Student: The target is flagellar protein FliS from Leptolinea: MYNQGQVYRKQEVQTATPLHLVIMAYDLAIRSCDQKDMVTALKAVSALRDALDYNYAEIAMNLLALYNWCLDCIRKQEYKQARQTLAELREAWVTIENQMNAPKAHPASTGVSMAVRTA

The starting nanobody, numbered sequentially along its chain, is: QVQLVESGGGLVQAGGSLRLSCAASRRIGRPYDVAWFRQAPGKEREFVAKIVWVNGKTTYGDSVKGRFTISRDNAEYLVYLQMDSLKPEDTAVYYCAAQSFLYSSTDPEYYQYWGQGTQVTVSS

Computed backbone of the complex, before any changes:
């Protein structure tokens, strides 16, 4: 998750999906915003930005723009705006994770999950 | 909760113009795409236009390219559909819809929030 090198390549993960690791990073960022912990919030959002997989350019560029905006908000101590935006995206990631984990799930969001590197 | 409210529909002569507006009751922000769909009687919902809020990127359905323009107003959290050179075949109920940009889709099945629709009628 935090650029752990090649440990979590984009493959099937037996105990935690790459998407679940992303959701955990969102939770850290949101909690840090709630606590007004600027250092941790910046690190968490920067880690999300650094994990983007630009082979999926359209989604990655949208996320890049959003993460840069969140970083700017956090640097200005506008935690509520960054927090709300991250929470909305977290909810969407959870919905996608549930769709991927459901038996015979409809795989309509495969391109979304591929925008996140596991490394 | 997000609610979407369309306005600006009505009756117009062929060749005329209309501008539709979409407002969120709870402001739709940067993590969403906002799209217009339309449905004529007896037909499936058709994708019209989409804007990605965070960067303003637009996508248009083939039948409306060059005639319709989607835009946004960041200050008021509004999305507009400017419809020019209207034809009778543009007659439909127009719906505003929103999805997380993570789906990046023009398929109505991926849109989570929908307005009630506004009627556009283009007379000969």
């Amino acid at each position: 998750m935090y650029n752990q090198g090649q440990v979590y390549r984009k493959q099937e993960v037996q105990t935690a999906t790459p998407l679940h690791l992303v959701i955990m990073a969102y939770d850290l960022a949101i909690r840090s915003c709630d606590q007004k912990d600027m250092v941790t919030a910046l690190k968490a959002v920067s880690a999300l930005r650094d994990a983007l997989d630009y082979n999926y350019a359209e989604i990655a560029m949208n996320l890049l723009a959003l993460y840069n905006w969140c970083l700017d908000c956090i640097r200005k101590q506008e935690y509520k705006q960054a927090r709300q935006t991250l929470a909305e995206l977290r909810e969407a990631w959870v919905t996608i994770e549930n769709q991927m984990n459901a038996p015979k799930a409809h795989p309509a969001s495969t391109g979304v999950s591929m925008a996140v590197r596991t490394a | 909760q997000v609610q979407l409210v369309e306005s600006g529909g009505g009756l117009v002569q062929a060749g005329g113009s209309l501008r539709l507006s979409c407002a969120a009751s709870r402001r739709i922000g940067r993590p969403y795409d906002v799209a217009w769909f339309r449905q004529a009687p007896g037909k499936e919902r058709e994708f019209v236009a989409k804007i990605v809020w965070v960067n303003g990127k637009t996508t248009y359905g083939d039948s409306v390219k060059g005639r319709f323009t989607i835009s946004r107003d960041n200050a008021e959290y509004l999305v507009y559909l400017q419809m020019d050179s209207l034809k009778p075949e543009d007659t439909a109920v127009y719906y505003c819809a929103a999805q997380s940009f993570l789906y990046s889709s023009t398929d109505p099945e991926y849109y989570q929030y929908w307005g009630q629709g506004t009627q556009v009628t283009v007379s000969s």

Tutor: The structures, and every verdict on whether binding rises, falls or holds, come from computation rather than measurement.

Student: Does P31S weaken or strengthen the binder's grip?

Tutor: It is predicted to strengthen it. In CDR1, Pro31 rests against the target's Leu66, Thr85 and Leu89. Serine keeps the Leu89 contact and hydrogen-bonds to the target's Glu88, while the binder's Tyr103 gains a bond to Gln99. A hydroxyl may suit this acidic neighbour better than proline, which cannot donate a hydrogen bond. This candidate becomes the parent.

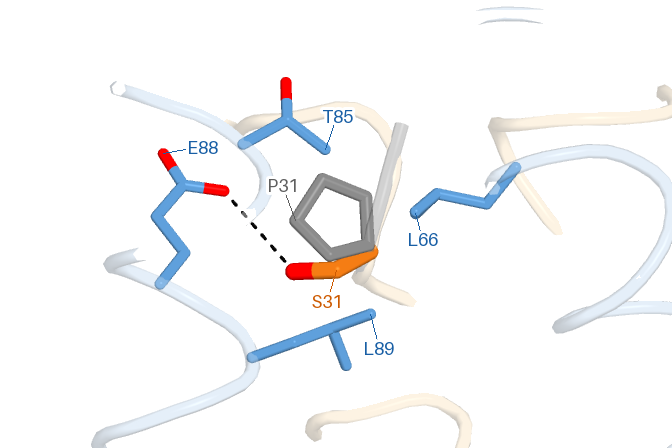
P31S beside the target's Leu66, Thr85, Glu88 and Leu89, with the old side chain gray, the new one orange and target residues blue. Throughout, dashed lines are the polar contacts of just the one model drawn; the text counts only contacts that most of the models share.

Student: What is the expected outcome of S104T?

Tutor: Probably improved binding, so it is kept. Ser104 in CDR3 hydrogen-bonds to the target's Glu58 and touches Ile59; threonine gives up the bond and packs against both. The target's Val112 also trades contact with the binder's Leu102 for Tyr103, so a shift in the loop may contribute alongside the added methyl.

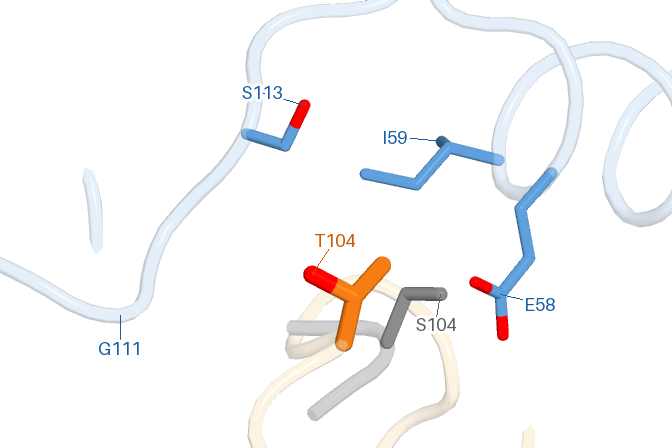
S104T with the target's Glu58 and Ile59.

Student: Is S31F/F101G predicted to improve on the parent?

Tutor: No, it is a large predicted step backward, with no reliable docking arrangement. Ser31 loses its hydroxyl for Glu88, and glycine removes the CDR3 ring that lies against the target's Asn62, Leu63, Leu66 and Leu89. Crowding at one position or a cavity at the other could be responsible.

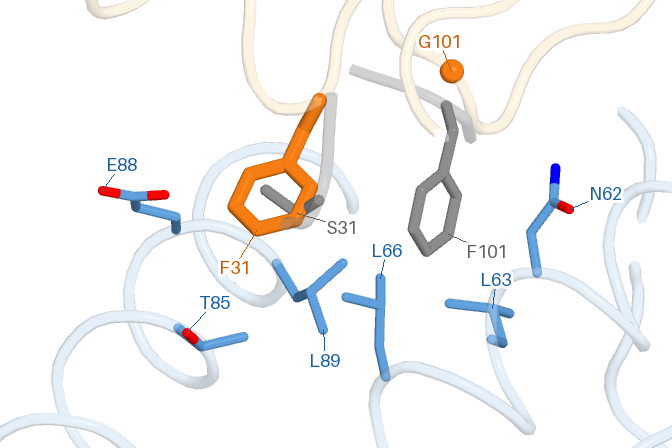
S31F/F101G with the target's Asn62, Leu63, Leu66, Glu88 and Leu89.

Student: Does G29N loosen or tighten the hold?

Tutor: Neither, the modelled hold is essentially unchanged. Gly29 in CDR1 only grazes the target's Glu88. Asparagine reaches Thr85 instead, but the binder's Ser31 loses its bond to Glu88, perhaps cancelling the gain. The parent stays.

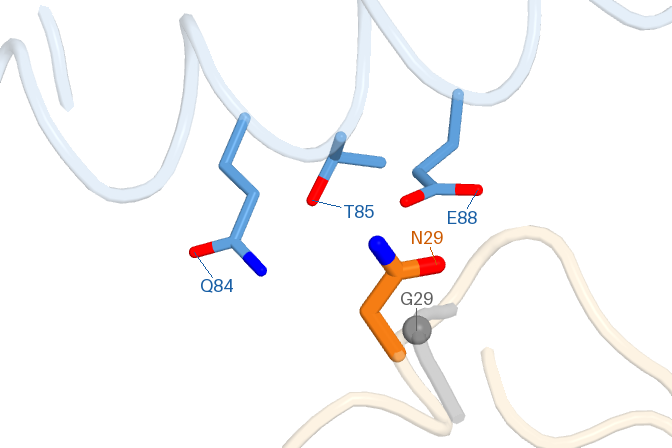
G29N near the target's Gln84, Thr85 and Glu88.

Student: What should we expect from G29S/K57R?

Tutor: Probably stronger binding, and both carry forward. Ser29 hydrogen-bonds to the target's Glu88, which glycine hardly reaches. In CDR2, position 57 swaps a faint contact with the target's Glu58 for one with Asn62. The new bond is a plausible explanation, though neither substitution is tested alone.

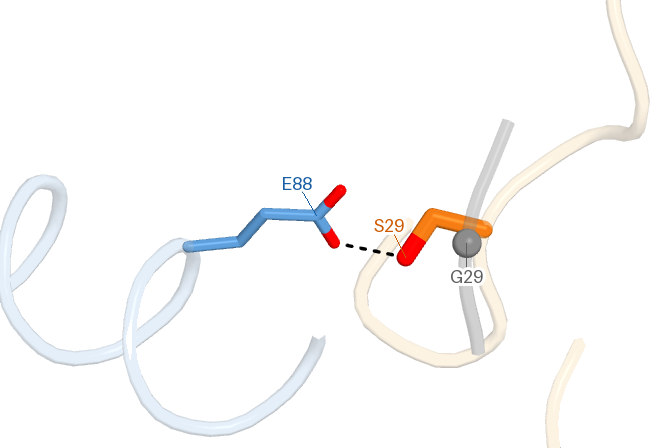
G29S beside the target's Glu88.

Student: Would V52G be an improvement?

Tutor: No, predicted binding falls sharply. Val52 in CDR2 packs against the target's Asn62, and glycine makes no lasting contact. The binder also loses Lys50's salt bridge to Glu58, Val54's contact with Ala65 and Ser31's bond to Glu88, although its Tyr32 now touches Glu88. Such scattered losses suggest that valine braces the loop.

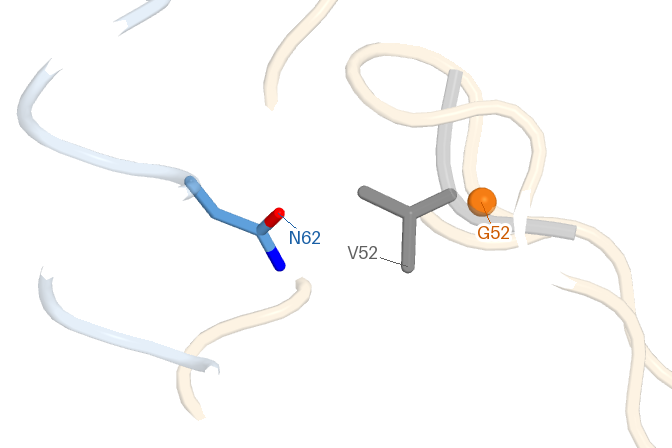
V52G beside the target's Asn62.

Student: Is the grip weaker or stronger with F101M?

Tutor: Weaker, by prediction, so the parent stands. Methionine reaches the same target residues as phenylalanine: Asn62, Leu63, Leu66 and Leu89. However, the binder's Lys50 loses its salt bridge and Val52 leaves Asn62. In this parent, a flexible chain may support the neighbouring CDR2 less well than a ring does.

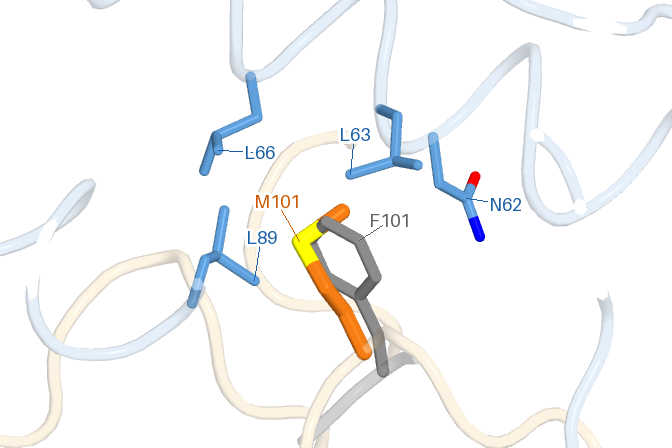
F101M with the target's Asn62, Leu63, Leu66 and Leu89.

Student: What is the likely result of R30I/Y32W/F101V/Y110H?

Tutor: Probably unchanged binding, and none is kept. Val101 retains only the target's Asn62, but Ile30 adds Leu66 and Thr85 to the Trp69 contact that arginine makes. His110 in CDR3 bonds to the backbone of the target's Thr110, where tyrosine only brushes the nearby loop. Position 32 has no stable contact either way. Gains elsewhere may offset the lost leucine packing.

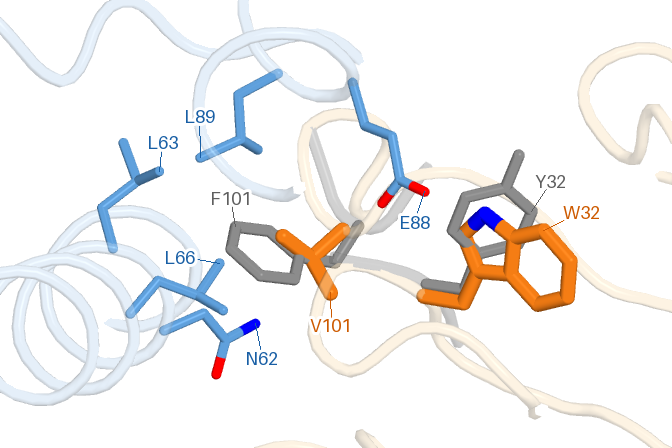
F101V and Y32W with the target's Asn62, Leu63, Leu66, Glu88 and Leu89.

Student: Does Y32K come out ahead of the parent?

Tutor: No, they are predicted to be roughly equal, so tyrosine stays. Neither side chain engages the target consistently, though the binder's Arg57 gains contact with the target's Met61. Simply placing a positive charge near Glu88 seems to add little.

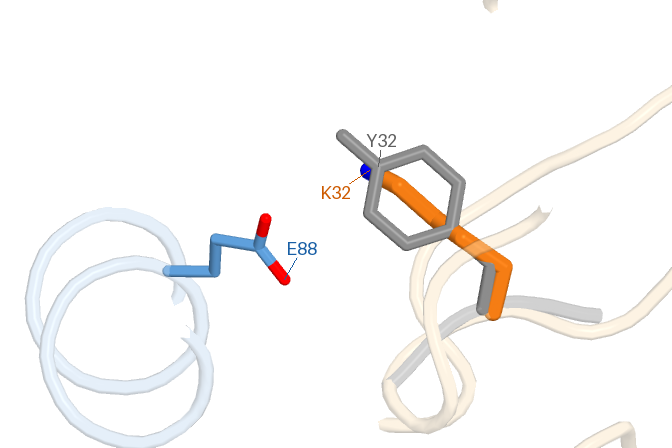
Y32K near the target's Glu88.

Student: Does T104I/Y110F weaken or strengthen binding?

Tutor: Neither, in the predictions. Ile104 keeps the target's Glu58, loses Ile59 and forms a backbone-to-backbone hydrogen bond with Gly111. Phe110 settles against the target's Ala108 and Ser109, which tyrosine just skims. Contacts with this target loop may be worth little because it could be mobile. The parent remains.

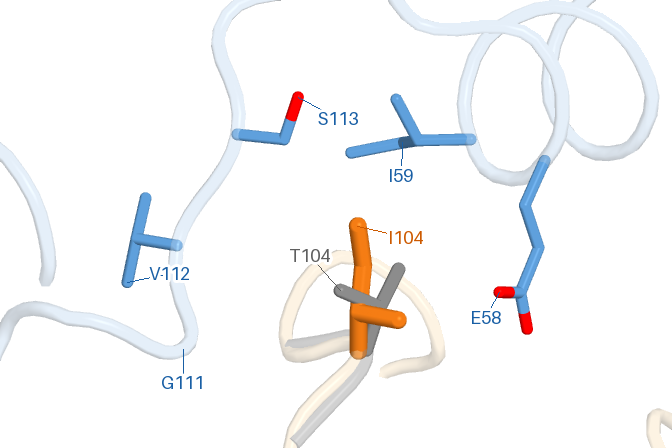
T104I with the target's Glu58, Ile59 and Gly111.

Student: What outcome is expected for S29N/W53L/V54A/F101M?

Tutor: Probably improved binding, making this the parent. Asn29 packs on the target's Thr85. Glu88 loses its bonds to the binder's Ser29 and Ser31, but gains a salt bridge from Arg27 and a hydrogen bond from Tyr32. Ala54 keeps the target's Leu66 while releasing Asn62 and Ala65, Met101 preserves phenylalanine's contacts, and position 53 has no persistent partner before or after.

The rearranged CDR1 may explain the gain, but no single substitution can take credit. F101M alone lowers predicted binding and Asn29 is neutral in an earlier parent, so context appears to matter.

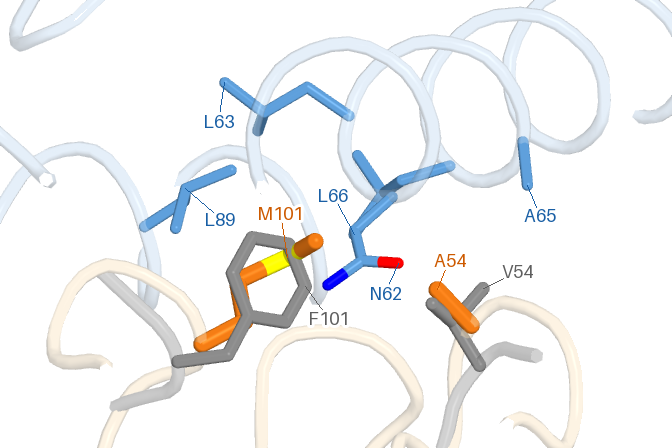
F101M and V54A with the target's Asn62, Leu63, Ala65, Leu66 and Leu89.

Student: Is Y103V predicted to be better than this parent?

Tutor: No, about level in the predictions, and it is not kept. Tyr103 in CDR3 lies against the target's Ile96 and Val112, while the shorter valine holds neither. That packing apparently contributes little.

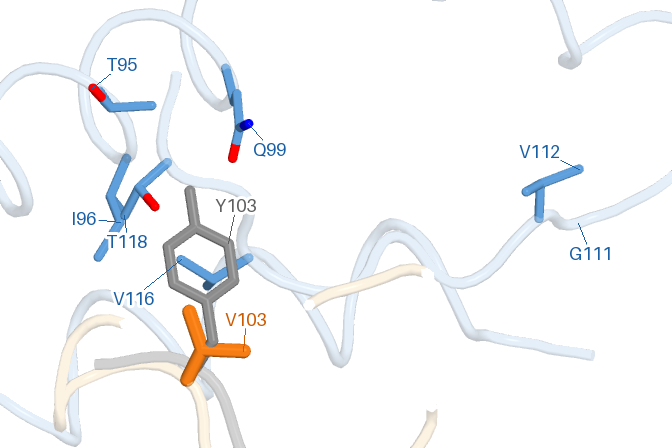
Y103V near the target's Ile96, Gln99 and Val112.

Student: Does N29A tighten or loosen the grip?

Tutor: It is predicted to loosen it, so asparagine stays. Alanine scarcely reaches the target's Thr85, and the binder's Arg27 and Tyr32 lose their bonds to Glu88. Asn29 may hold CDR1 in a shape that presents those side chains to the acid.

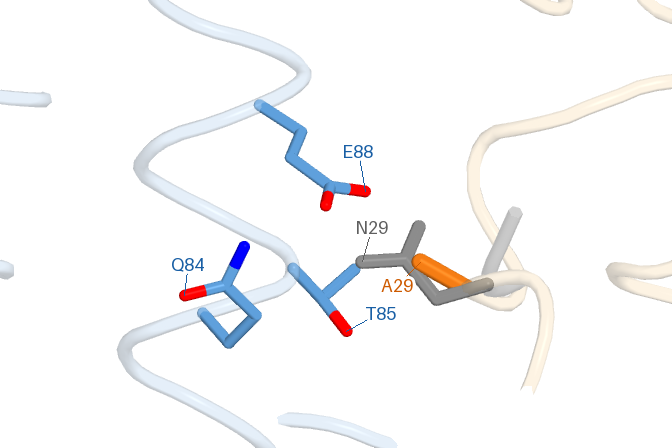
N29A with the target's Gln84, Thr85 and Glu88.

Student: What is the expected effect of A54L/Y103H?

Tutor: Probably much weaker binding, so neither is adopted. Leu54 adds the target's Asn62 and Ala65 to alanine's Leu66 contact, but the binder's Val52 comes away from Asn62. His103 keeps the target's Ile96 and loses Val112. Leucine may crowd CDR2, though the contacts alone do not account for so large a drop.

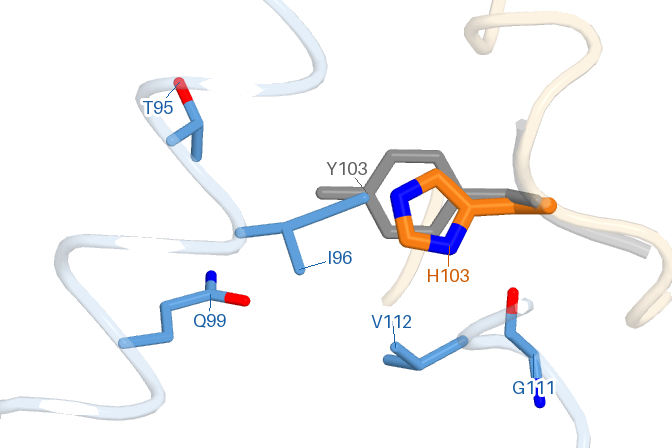
Y103H near the target's Ile96, Gln99 and Val112.

Student: Would Y103H alone improve on the parent?

Tutor: No, predicted binding is roughly equal, and the parent stays. Histidine loses the target's Ile96 and only grazes Val112. This tolerance points to Leu54, alone or combined with histidine, as the source of the previous candidate's drop.

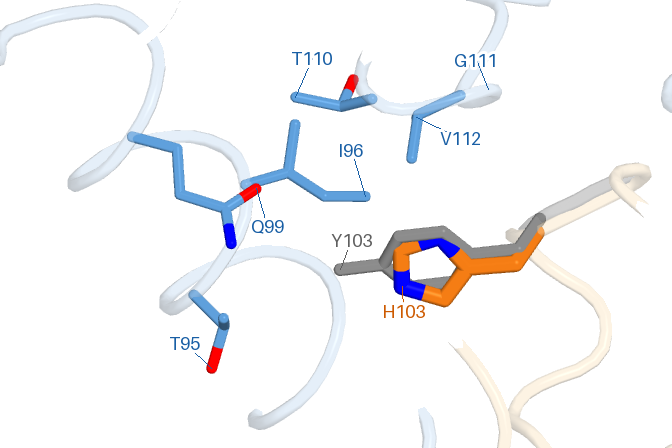
Y103H with the target's Ile96, Thr110, Gly111 and Val112.

Student: Which design is best overall?

Tutor: The one carrying G29N/P31S/W53L/V54A/K57R/F101M/S104T relative to the start. It is predicted to bind far better than the starting nanobody, with a confidently modelled interface. Its sequence is: QVQLVESGGGLVQAGGSLRLSCAASRRINRSYDVAWFRQAPGKEREFVAKIVLANGRTTYGDSVKGRFTISRDNAEYLVYLQMDSLKPEDTAVYYCAAQSMLYTSTDPEYYQYWGQGTQVTVSS

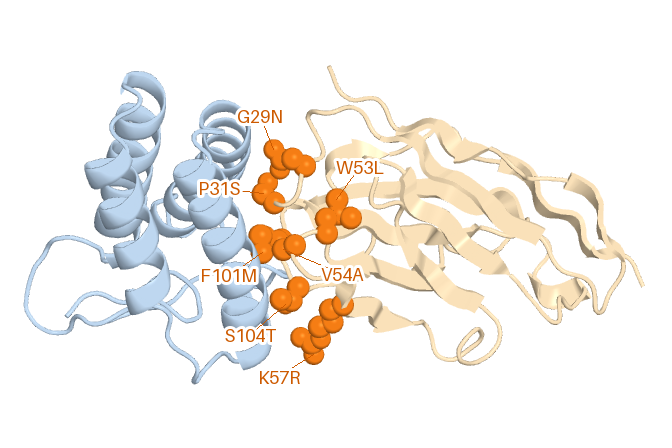
The final complex, with the target pale blue, the binder pale orange and side chains that differ from the start as orange spheres.

Student: What does this target want from a binder?

Tutor: The predictions favor hydrophobic cover for its helical surface. The binder's Met101 lies against Leu63, Leu66 and Leu89, and Leu102, which is never varied, extends the cover to Ala92, Trp93 and Ile96. Whether methionine or phenylalanine suits position 101 seems to depend on its neighbours.

They also favor polar partners for the target's acids. Glu88 ends up with the binder's Arg27 and Tyr32, apparently supported by Asn29, while Glu58 forms a salt bridge with Arg57. Serine is favored over proline at binder position 31, and threonine over serine at 104. Near the target's Asn62 and Leu66, the preference is for Val52 and a compact residue at 54, while position 103 tolerates smaller side chains.

The predictions argue against glycine at binder position 52, alanine at 29, leucine at 54, and pairing Phe31 with Gly101.